Shaping a nanobody interface on a DUF1905 domain

A surface that mixes aromatic rings, charged side chains and glycine-rich loops poses an awkward chemical problem: a binder must cover the rings without stranding the charges or backbone polar groups beside them. The site studied here, on a DUF1905 domain-containing protein from Parasphingorhabdus, was of this kind. All structures and binding effects described below were computed predictions, not measurements.

Target sequence: MSNHAYMITNELWTWTSENRRGNYHFLSVPDDIEKEIRTHAAVRRLELGLPTKRGWGAVKVEATIGKTVWQTSMFPGIDENAYVLPVKASVRKAEGIVVGNKVSCKLELL

Starting nanobody: QVQLQESGGGTVQPGGSLKLSCSAAPELITIDYNMGWFRQAPGQEREFVAGINGFGGRTYYADSVKGRFTISRDNAMNAVYLQMNSVKAEDTAVYYCAAASRKSAGGDPSDVDYWGQGTQVTVSS

The two are predicted to dock like this:
Amino acid sequence: MSNHAYMITNELWTWTSENRRGNYHFLSVPDDIEKEIRTHAAVRRLELGLPTKRGWGAVKVEATIGKTVWQTSMFPGIDENAYVLPVKASVRKAEGIVVGNKVSCKLELL
Amino acid sequence: QVQLQESGGGTVQPGGSLKLSCSAAPELITIDYNMGWFRQAPGQEREFVAGINGFGGRTYYADSVKGRFTISRDNAMNAVYLQMNSVKAEDTAVYYCAAASRKSAGGDPSDVDYWGQGTQVTVSS
């Protein structure tokens, strides 16, 4: 049921929180892919008899870069209309990727 | 480690207004976490009311409160607020401040990492 895969390819970028408590690395999720995933998530919740309640907008996904697979969420970014996918340090180390690299990532709805 | 304390609950007449506050500790919680309000009426599950993302400050509302309630934050005070206007009897509940990491903030109660103790709001004539 949740085995549809979405592919994104974008530049890895970094963001540091206003008071420098957090440093995050992101891939931007293209609008069309973001909308497809969110629609699929809403339909699946309806099919499972779950409320399609609004929340903070995060969508749980399994992500794959190269050989590394991990669970995370895509969520609304600072630029108001863009969703972002965080790429944690262990994934970046395992795949040898740094800010500025173009990264291909497979997303599957959880 | 995150501590959330609600205040401002009480009794209000239908159509009236009330403002809830949530003070967070330690500092920077309203920046580092998605913050929000849930509520629970007797015999009901906690339900999402309103949220504000730490990242970018975008706001979200349950359909039942949209247009009547406004969430806001003051990052310098490490606080989140819920302005409740045009209250209705069905708004009667215990209101909980919530903090959730960005990765798990899908709006279900199980997504919440930290809860406050709750503050009672009662809408009665």

Numbering runs sequentially along each chain, without an antibody scheme. Mutated residues always belong to the nanobody, and the partners they touch to the target. Initially, the nanobody's Asn34, Phe38, Phe48 and Ala100, among others, surrounded the target's Trp56, to which Met35 made a backbone hydrogen bond. Each mutant was made from, and compared with, the best design so far.

The first mutation, Phe55→Ile, replaced a CDR2 ring lying against Trp15, Phe26, Phe75, Gly77, Ile78 and Val84. Predicted binding came out about equal, and the starting design was retained. Isoleucine reached only Trp15 and Ile78, suggesting that the ring's broad coverage was dispensable.

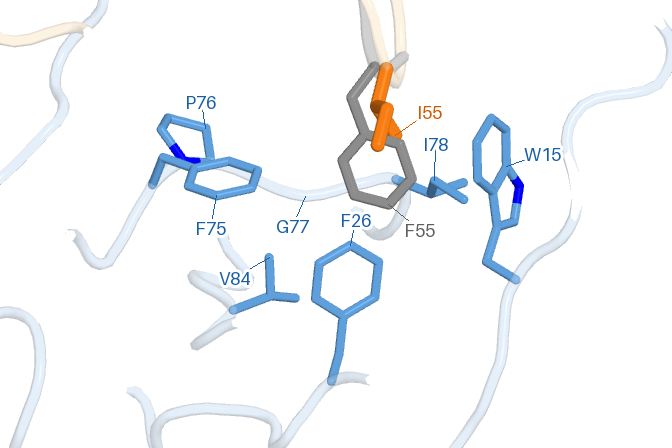
Phe55→Ile near the target's Trp15, Phe75 and Ile78, with the old side chain gray, the new one orange and target residues blue. In every panel, a dashed line is a polar contact in that particular model; the discussion ignores those that don't recur across predictions.

Phe55→Leu/Ser104→Trp changed the same ring and a CDR3 serine that grazed Lys60 and Ser73. The computed result was a probable loss in affinity. No reliable pose emerged; the bulky indole may have lacked room, but leucine could also have been responsible.

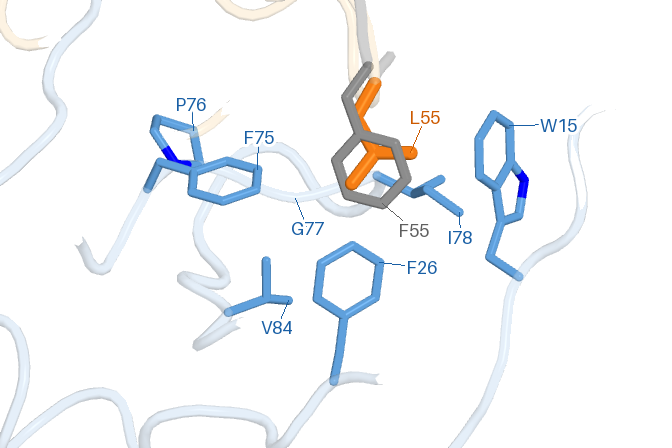
Phe55→Leu near the target's Trp15, Phe26 and Phe75.

Tyr60→Phe removed the hydroxyl from a CDR2 ring resting on Gly55, Trp56 and Gly57. It tended to improve modelled binding and was carried forward. Phenylalanine touched Gly55, Trp56 and Pro76, and the nanobody's Val112 joined the packing on Trp56. The hydroxyl had shown no hydrogen bond to the target, so a purely nonpolar ring was plausibly easier to bury.

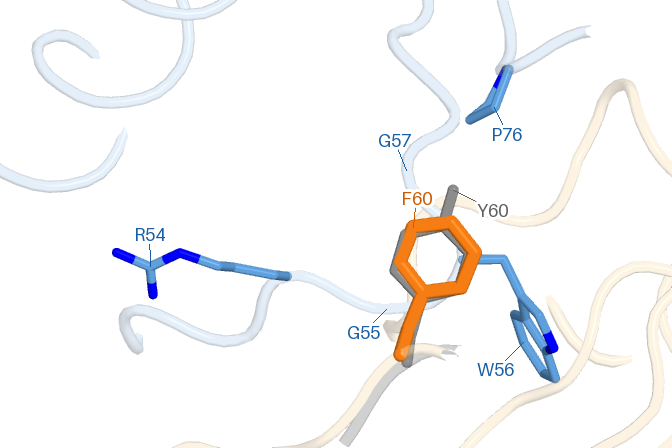
Tyr60→Phe beside the target's Gly55, Trp56 and Pro76.

Gly51→Tyr/Arg58→Leu altered a CDR2 glycine at the edge of Trp56 and an arginine hydrogen-bonded to the backbone of Asp79 and Glu80. Predicted binding came out far weaker, with no dependable pose. Leucine could not supply those bonds, and tyrosine may have crowded Trp56.

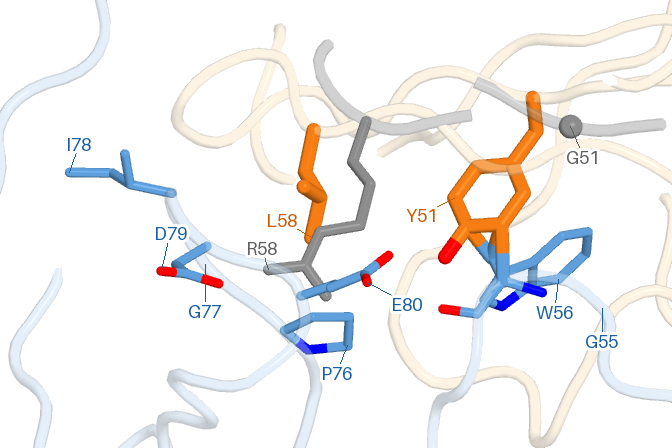
Gly51→Tyr/Arg58→Leu with the target's Trp56, Asp79 and Glu80.

In CDR3, Arg102→Val/Lys103→Tyr replaced an arginine that bonded to Tyr24 and lay on Phe75, and a lysine whose backbone bonded to Ser73. The model indicated a probable gain in affinity, and both mutations were kept. Valine packed against Tyr24, Phe26 and Phe75, while tyrosine met Tyr24, Pro86, Val87 and Lys88 and bonded to the His25 backbone. Uncharged side chains apparently suited this largely nonpolar patch, although their contributions could not be separated.

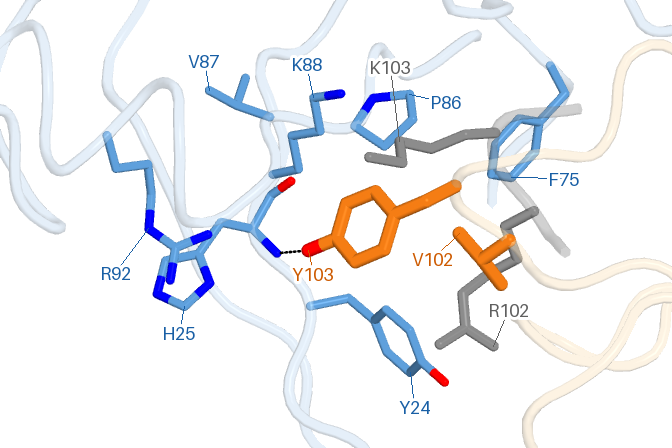
Arg102→Val/Lys103→Tyr near the target's Tyr24, Phe75 and Pro86, with the old binder laid onto the new pose.

Ala100→Trp enlarged a CDR3 residue in contact with Trp56. The mutation tended to worsen predicted binding. The new indole still touched Trp56, but the nanobody's Met35, Phe38 and Phe48 lost their hold on it, as though the added bulk had displaced it from its pocket.

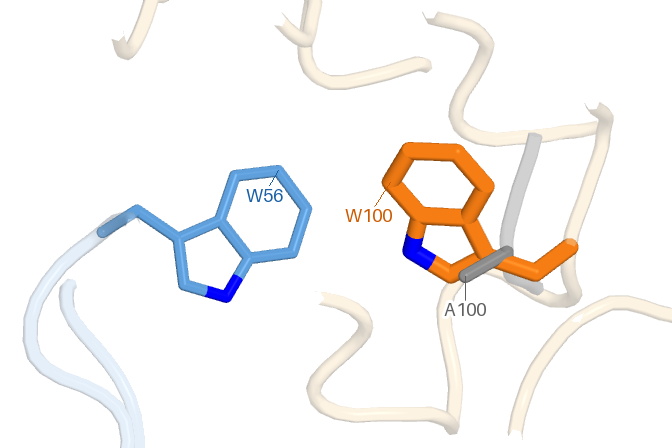
Ala100→Trp beside the target's Trp56.

Ile29→Phe changed a CDR1 residue with no steady target contact. Computed binding came out about the same, and the mutation was set aside. Phenylalanine likewise found no lasting partner, and gains elsewhere appeared to offset losses.

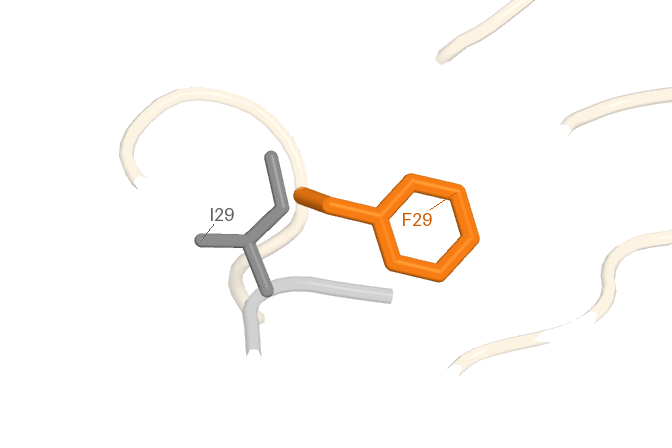
Ile29→Phe, with no target residue close enough to be drawn.

Gly51→Leu/Asn53→Ile/Gly107→Gln altered the glycine bordering Trp56, an asparagine bonded to the Pro76 backbone, and a CDR3 glycine paired backbone to backbone with Gly55. The prediction was a large loss in affinity, without a credible pose. Both mutants that enlarged Gly51 had thus fared badly, hinting at little room there, though neither isolated it.

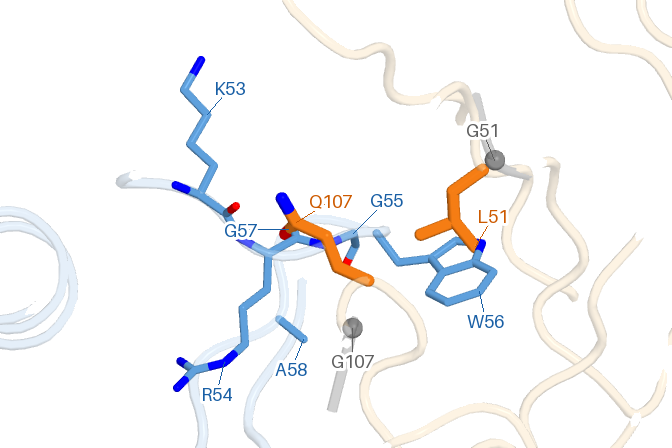
Gly51→Leu and Gly107→Gln near the target's Gly55 and Trp56, with the mutant laid onto the earlier pose.

Thr30→Ser/Ala100→Trp combined a CDR1 position lacking steady contacts with the alanine against Trp56. The pair tended to weaken modelled binding. Ser30 stayed uninvolved, while the nanobody's Met35 and Phe38 again lost Trp56, reinforcing the inference that tryptophan overfilled the pocket.

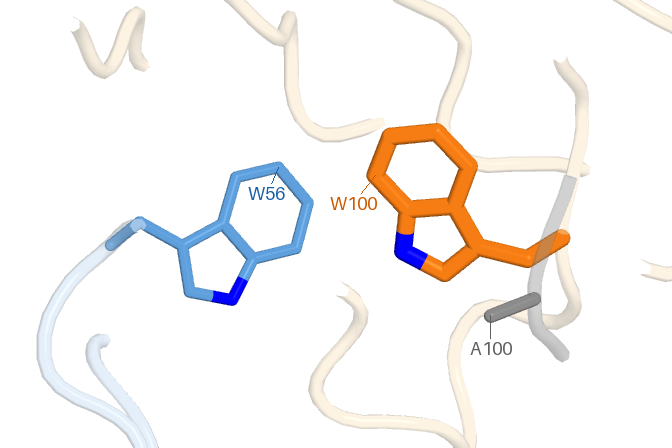
Ala100→Trp and the target's Trp56.

Tyr103 had been packing on Tyr24, Pro86, Val87 and Lys88, and Phe60 on Trp56, Gly57 and Pro76. With Phe60→Tyr/Tyr103→Asp, predicted binding came out weaker. Tyr60 exchanged Pro76 for Gly55, and aspartate touched only Phe75, presumably a poor neighbour for a carboxylate.

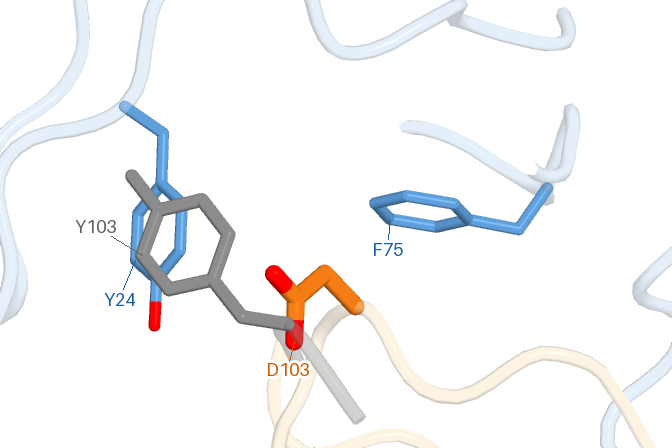
Tyr103→Asp near the target's Tyr24 and Phe75, with the old binder laid onto the new pose.

Phe60→Tyr/Tyr103→Lys replaced the same two rings, this time introducing a positive charge. The calculation again pointed to a loss in affinity. Lysine reached Phe75 and Pro86, covering less than tyrosine had. Neither charge seemed a good substitute, but both mutants also restored the less favorable Tyr60.

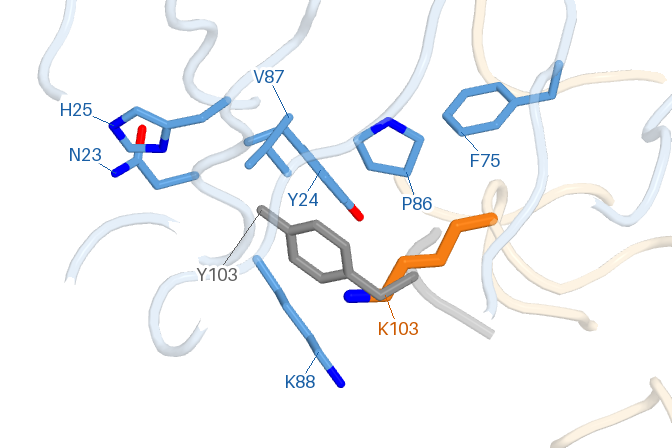
Tyr103→Lys near the target's Tyr24, Phe75 and Pro86.

Gly107→Leu added a side chain to the glycine whose backbone bonded to Gly55. It worsened predicted binding greatly, leaving no trustworthy pose. In this setting, the close backbone approach may have required glycine's small size or flexibility.

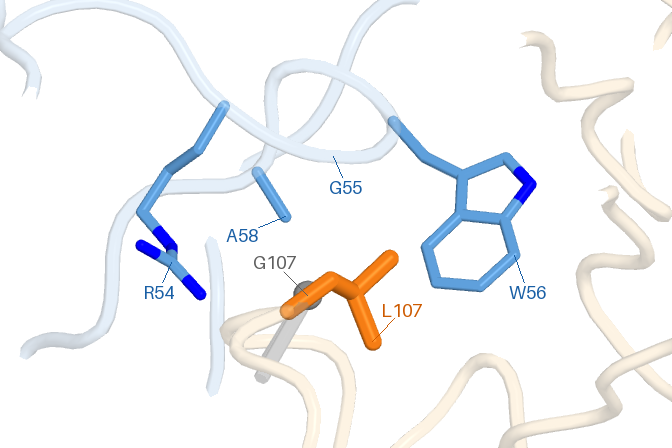
Gly107→Leu near the target's Arg54, Gly55 and Trp56.

Gly36→Gln/Phe60→Gly enlarged a CDR1 glycine that scarcely reached Trp56 and removed the ring covering Trp56, Gly57 and Pro76. Modelled binding came out weaker. Glutamine packed on Trp56, but Gly60 hardly did, and the nanobody's Met35, Phe38 and Ala100 lost contact with it. The pocket had probably been deprived of a wall, crowded from within, or both.

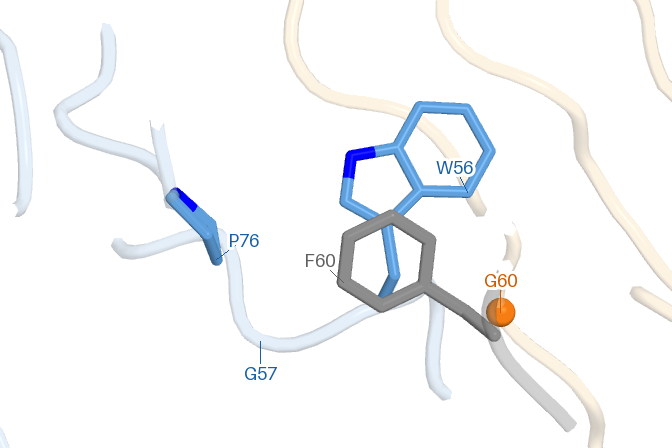
Phe60→Gly beside the target's Trp56, Gly57 and Pro76.

Asn53→Arg/Phe55→Ile/Gly107→Leu changed the asparagine bonded to the Pro76 backbone, the ring spread across Trp15, Phe75 and their neighbours, and the glycine paired with Gly55. The prediction was a probable gain in affinity, and this became the best design so far. The pose shifted. Arginine bonded to the Trp56 backbone and lay along Trp56, Phe75 and Pro76; isoleucine touched Trp15, Tyr24, Phe75 and Ile78; leucine packed on Lys53 and Arg54, its backbone bonding to Lys53. Since Leu107 alone had been so damaging, the shift may have made room for it, and the gain belonged to the combination.

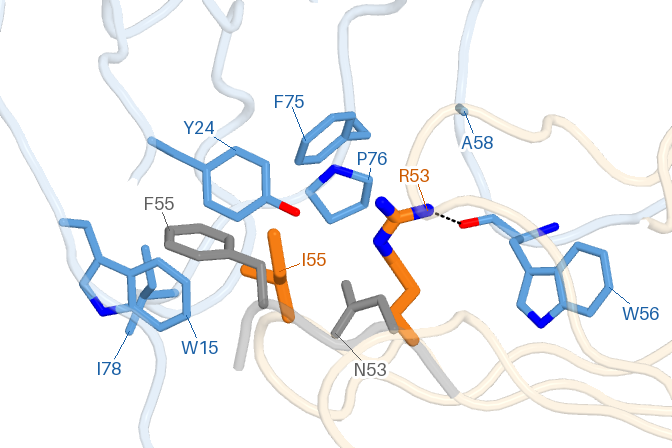
Asn53→Arg and Phe55→Ile among the target's Trp15, Trp56, Phe75 and Pro76.

Asn34→Pro altered a CDR1 residue packed against Trp56. It made computed binding far worse, and no convincing pose was found. Proline restricts the backbone and may have disturbed the bond from the nanobody's adjacent Met35 to Trp56.

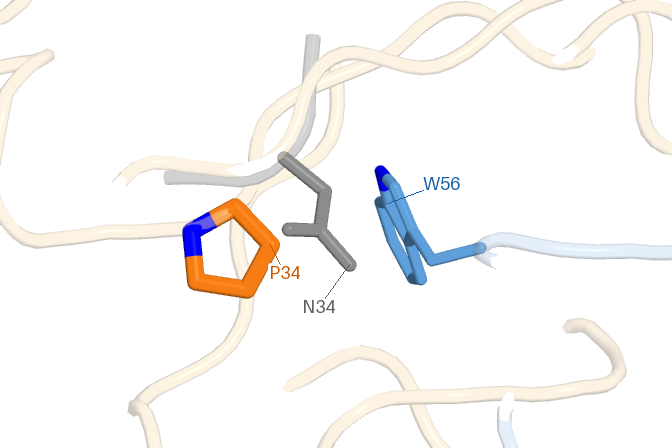
Asn34→Pro beside the target's Trp56.

Ile29→Phe/Ala105→Ser paired the noncontacting CDR1 position with a CDR3 alanine that touched Ala58 and bonded backbone to backbone with Trp56. Predicted binding came out stronger, and both mutations were adopted. Serine kept the backbone bond, Phe29 remained without a steady partner, and the nanobody's Ile31 gained Trp15, Ser17 and Gly22. The mutated residues' own contacts did not explain the gain, which may have reflected loop rearrangement.

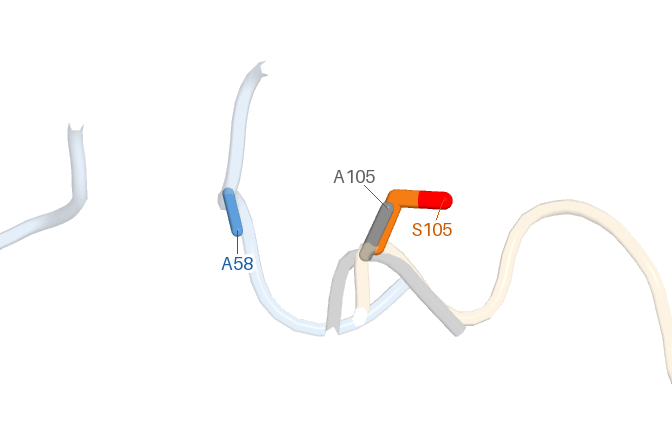
Ala105→Ser near the target's Ala58.

Tyr103→Phe/Ser104→Asp changed a tyrosine now lying on Ser73, Phe75 and Pro86, with its backbone bonded to Ser73, and a serine brushing Trp56 and Ala58. The model indicated a large loss in affinity. Phenylalanine retained only Pro86, aspartate found no steady partner, and the salt bridge from the nanobody's Asp63 to the target's Arg54 disappeared. Either the missing hydroxyl or the added charge could have unsettled the loop.

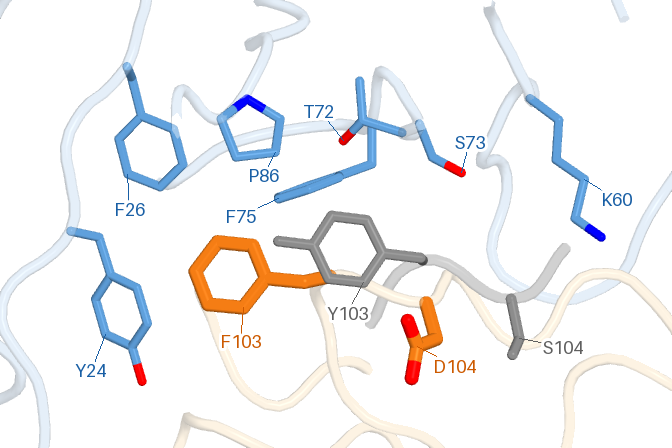
Tyr103→Phe/Ser104→Asp near the target's Ser73, Phe75 and Pro86.

Thr30→Arg/Phe60→Asp/Ser104→Tyr altered a threonine skimming Arg21, the ring covering Gly55, Trp56, Gly57 and Pro76, and that same serine. The combination sharply worsened predicted binding and gave no reliable pose. A carboxylate in place of the nonpolar ring was a plausible cause, though it was not tested alone.

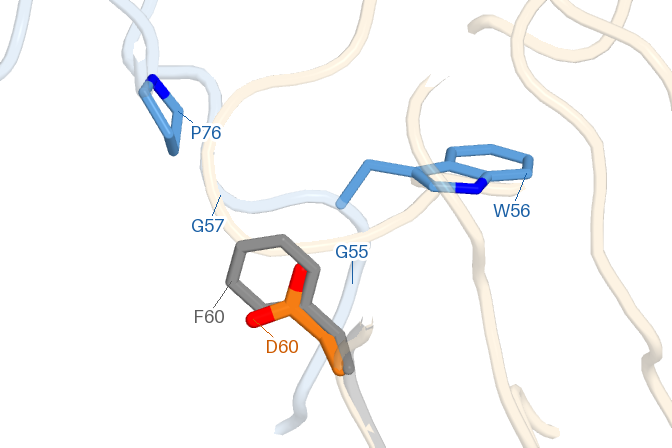
Phe60→Asp near the target's Trp56 and Pro76, with the mutant laid onto the earlier pose.

Ile55→Leu/Ser105→Ile/Asp111→Ser changed the isoleucine against Trp15, Tyr24 and Phe75, the serine bonded to the Trp56 backbone, and a CDR3 aspartate salt-bridged to Lys60. Computed binding came out far weaker, and the pose could not be established. Removal of the salt bridge, crowding at position 105 or the altered branching at 55 might each have contributed.

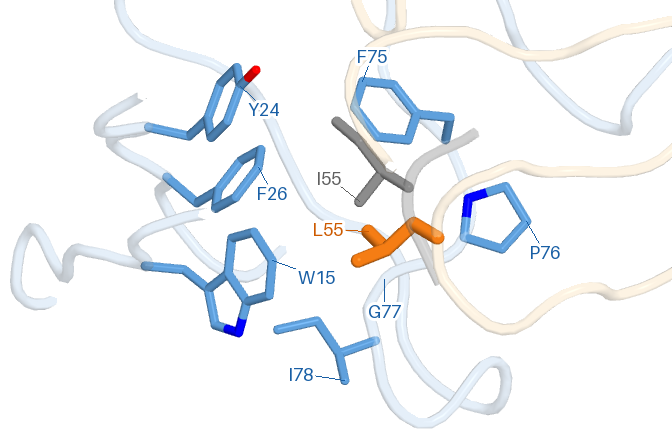
Ile55→Leu near the target's Trp15, Tyr24 and Phe75.

The best design overall therefore carried Ile29→Phe/Asn53→Arg/Phe55→Ile/Tyr60→Phe/Arg102→Val/Lys103→Tyr/Ala105→Ser/Gly107→Leu. It was predicted to bind far better than the starting nanobody, with a confidently modelled interface.

Final sequence: QVQLQESGGGTVQPGGSLKLSCSAAPELFTIDYNMGWFRQAPGQEREFVAGIRGIGGRTFYADSVKGRFTISRDNAMNAVYLQMNSVKAEDTAVYYCAAASVYSSGLDPSDVDYWGQGTQVTVSS

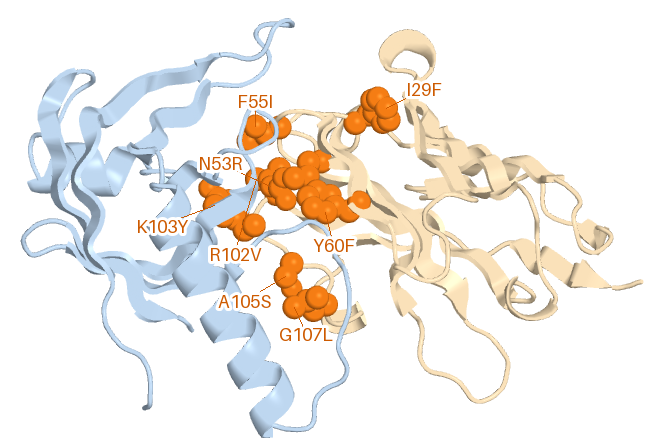
The whole final complex, with the target pale blue, the binder pale orange and side chains that differ from the start as orange spheres.

Above all, the predictions favored enclosing the target's Trp56 without crowding it. On the nanobody, this meant aromatic walls at 38, 48 and 60, with phenylalanine preferred to tyrosine at 60, a small Ala100, packing from Asn34 and Val112, and hydrogen bonds from the Met35 and Ser105 backbones and the Arg53 side chain. The target's neighbouring patch of Trp15, Tyr24, Phe75 and Pro86 was well served by branched nonpolar residues at nanobody positions 31, 55 and 102 and tyrosine at 103. The nanobody's Asp63 and Asp111 met the target's Arg54 and Lys60, and its Arg58 bonded to the target's Glu80 backbone.

The predictions disfavored proline at nanobody position 34, tryptophan at 100, and leucine at 107 without the accompanying CDR2 mutations. On weaker evidence, drawn only from combined mutations, they also argued against enlarging Gly51 or Ser104, leucine at 55, removing the ring at 60, and placing a charge at 103.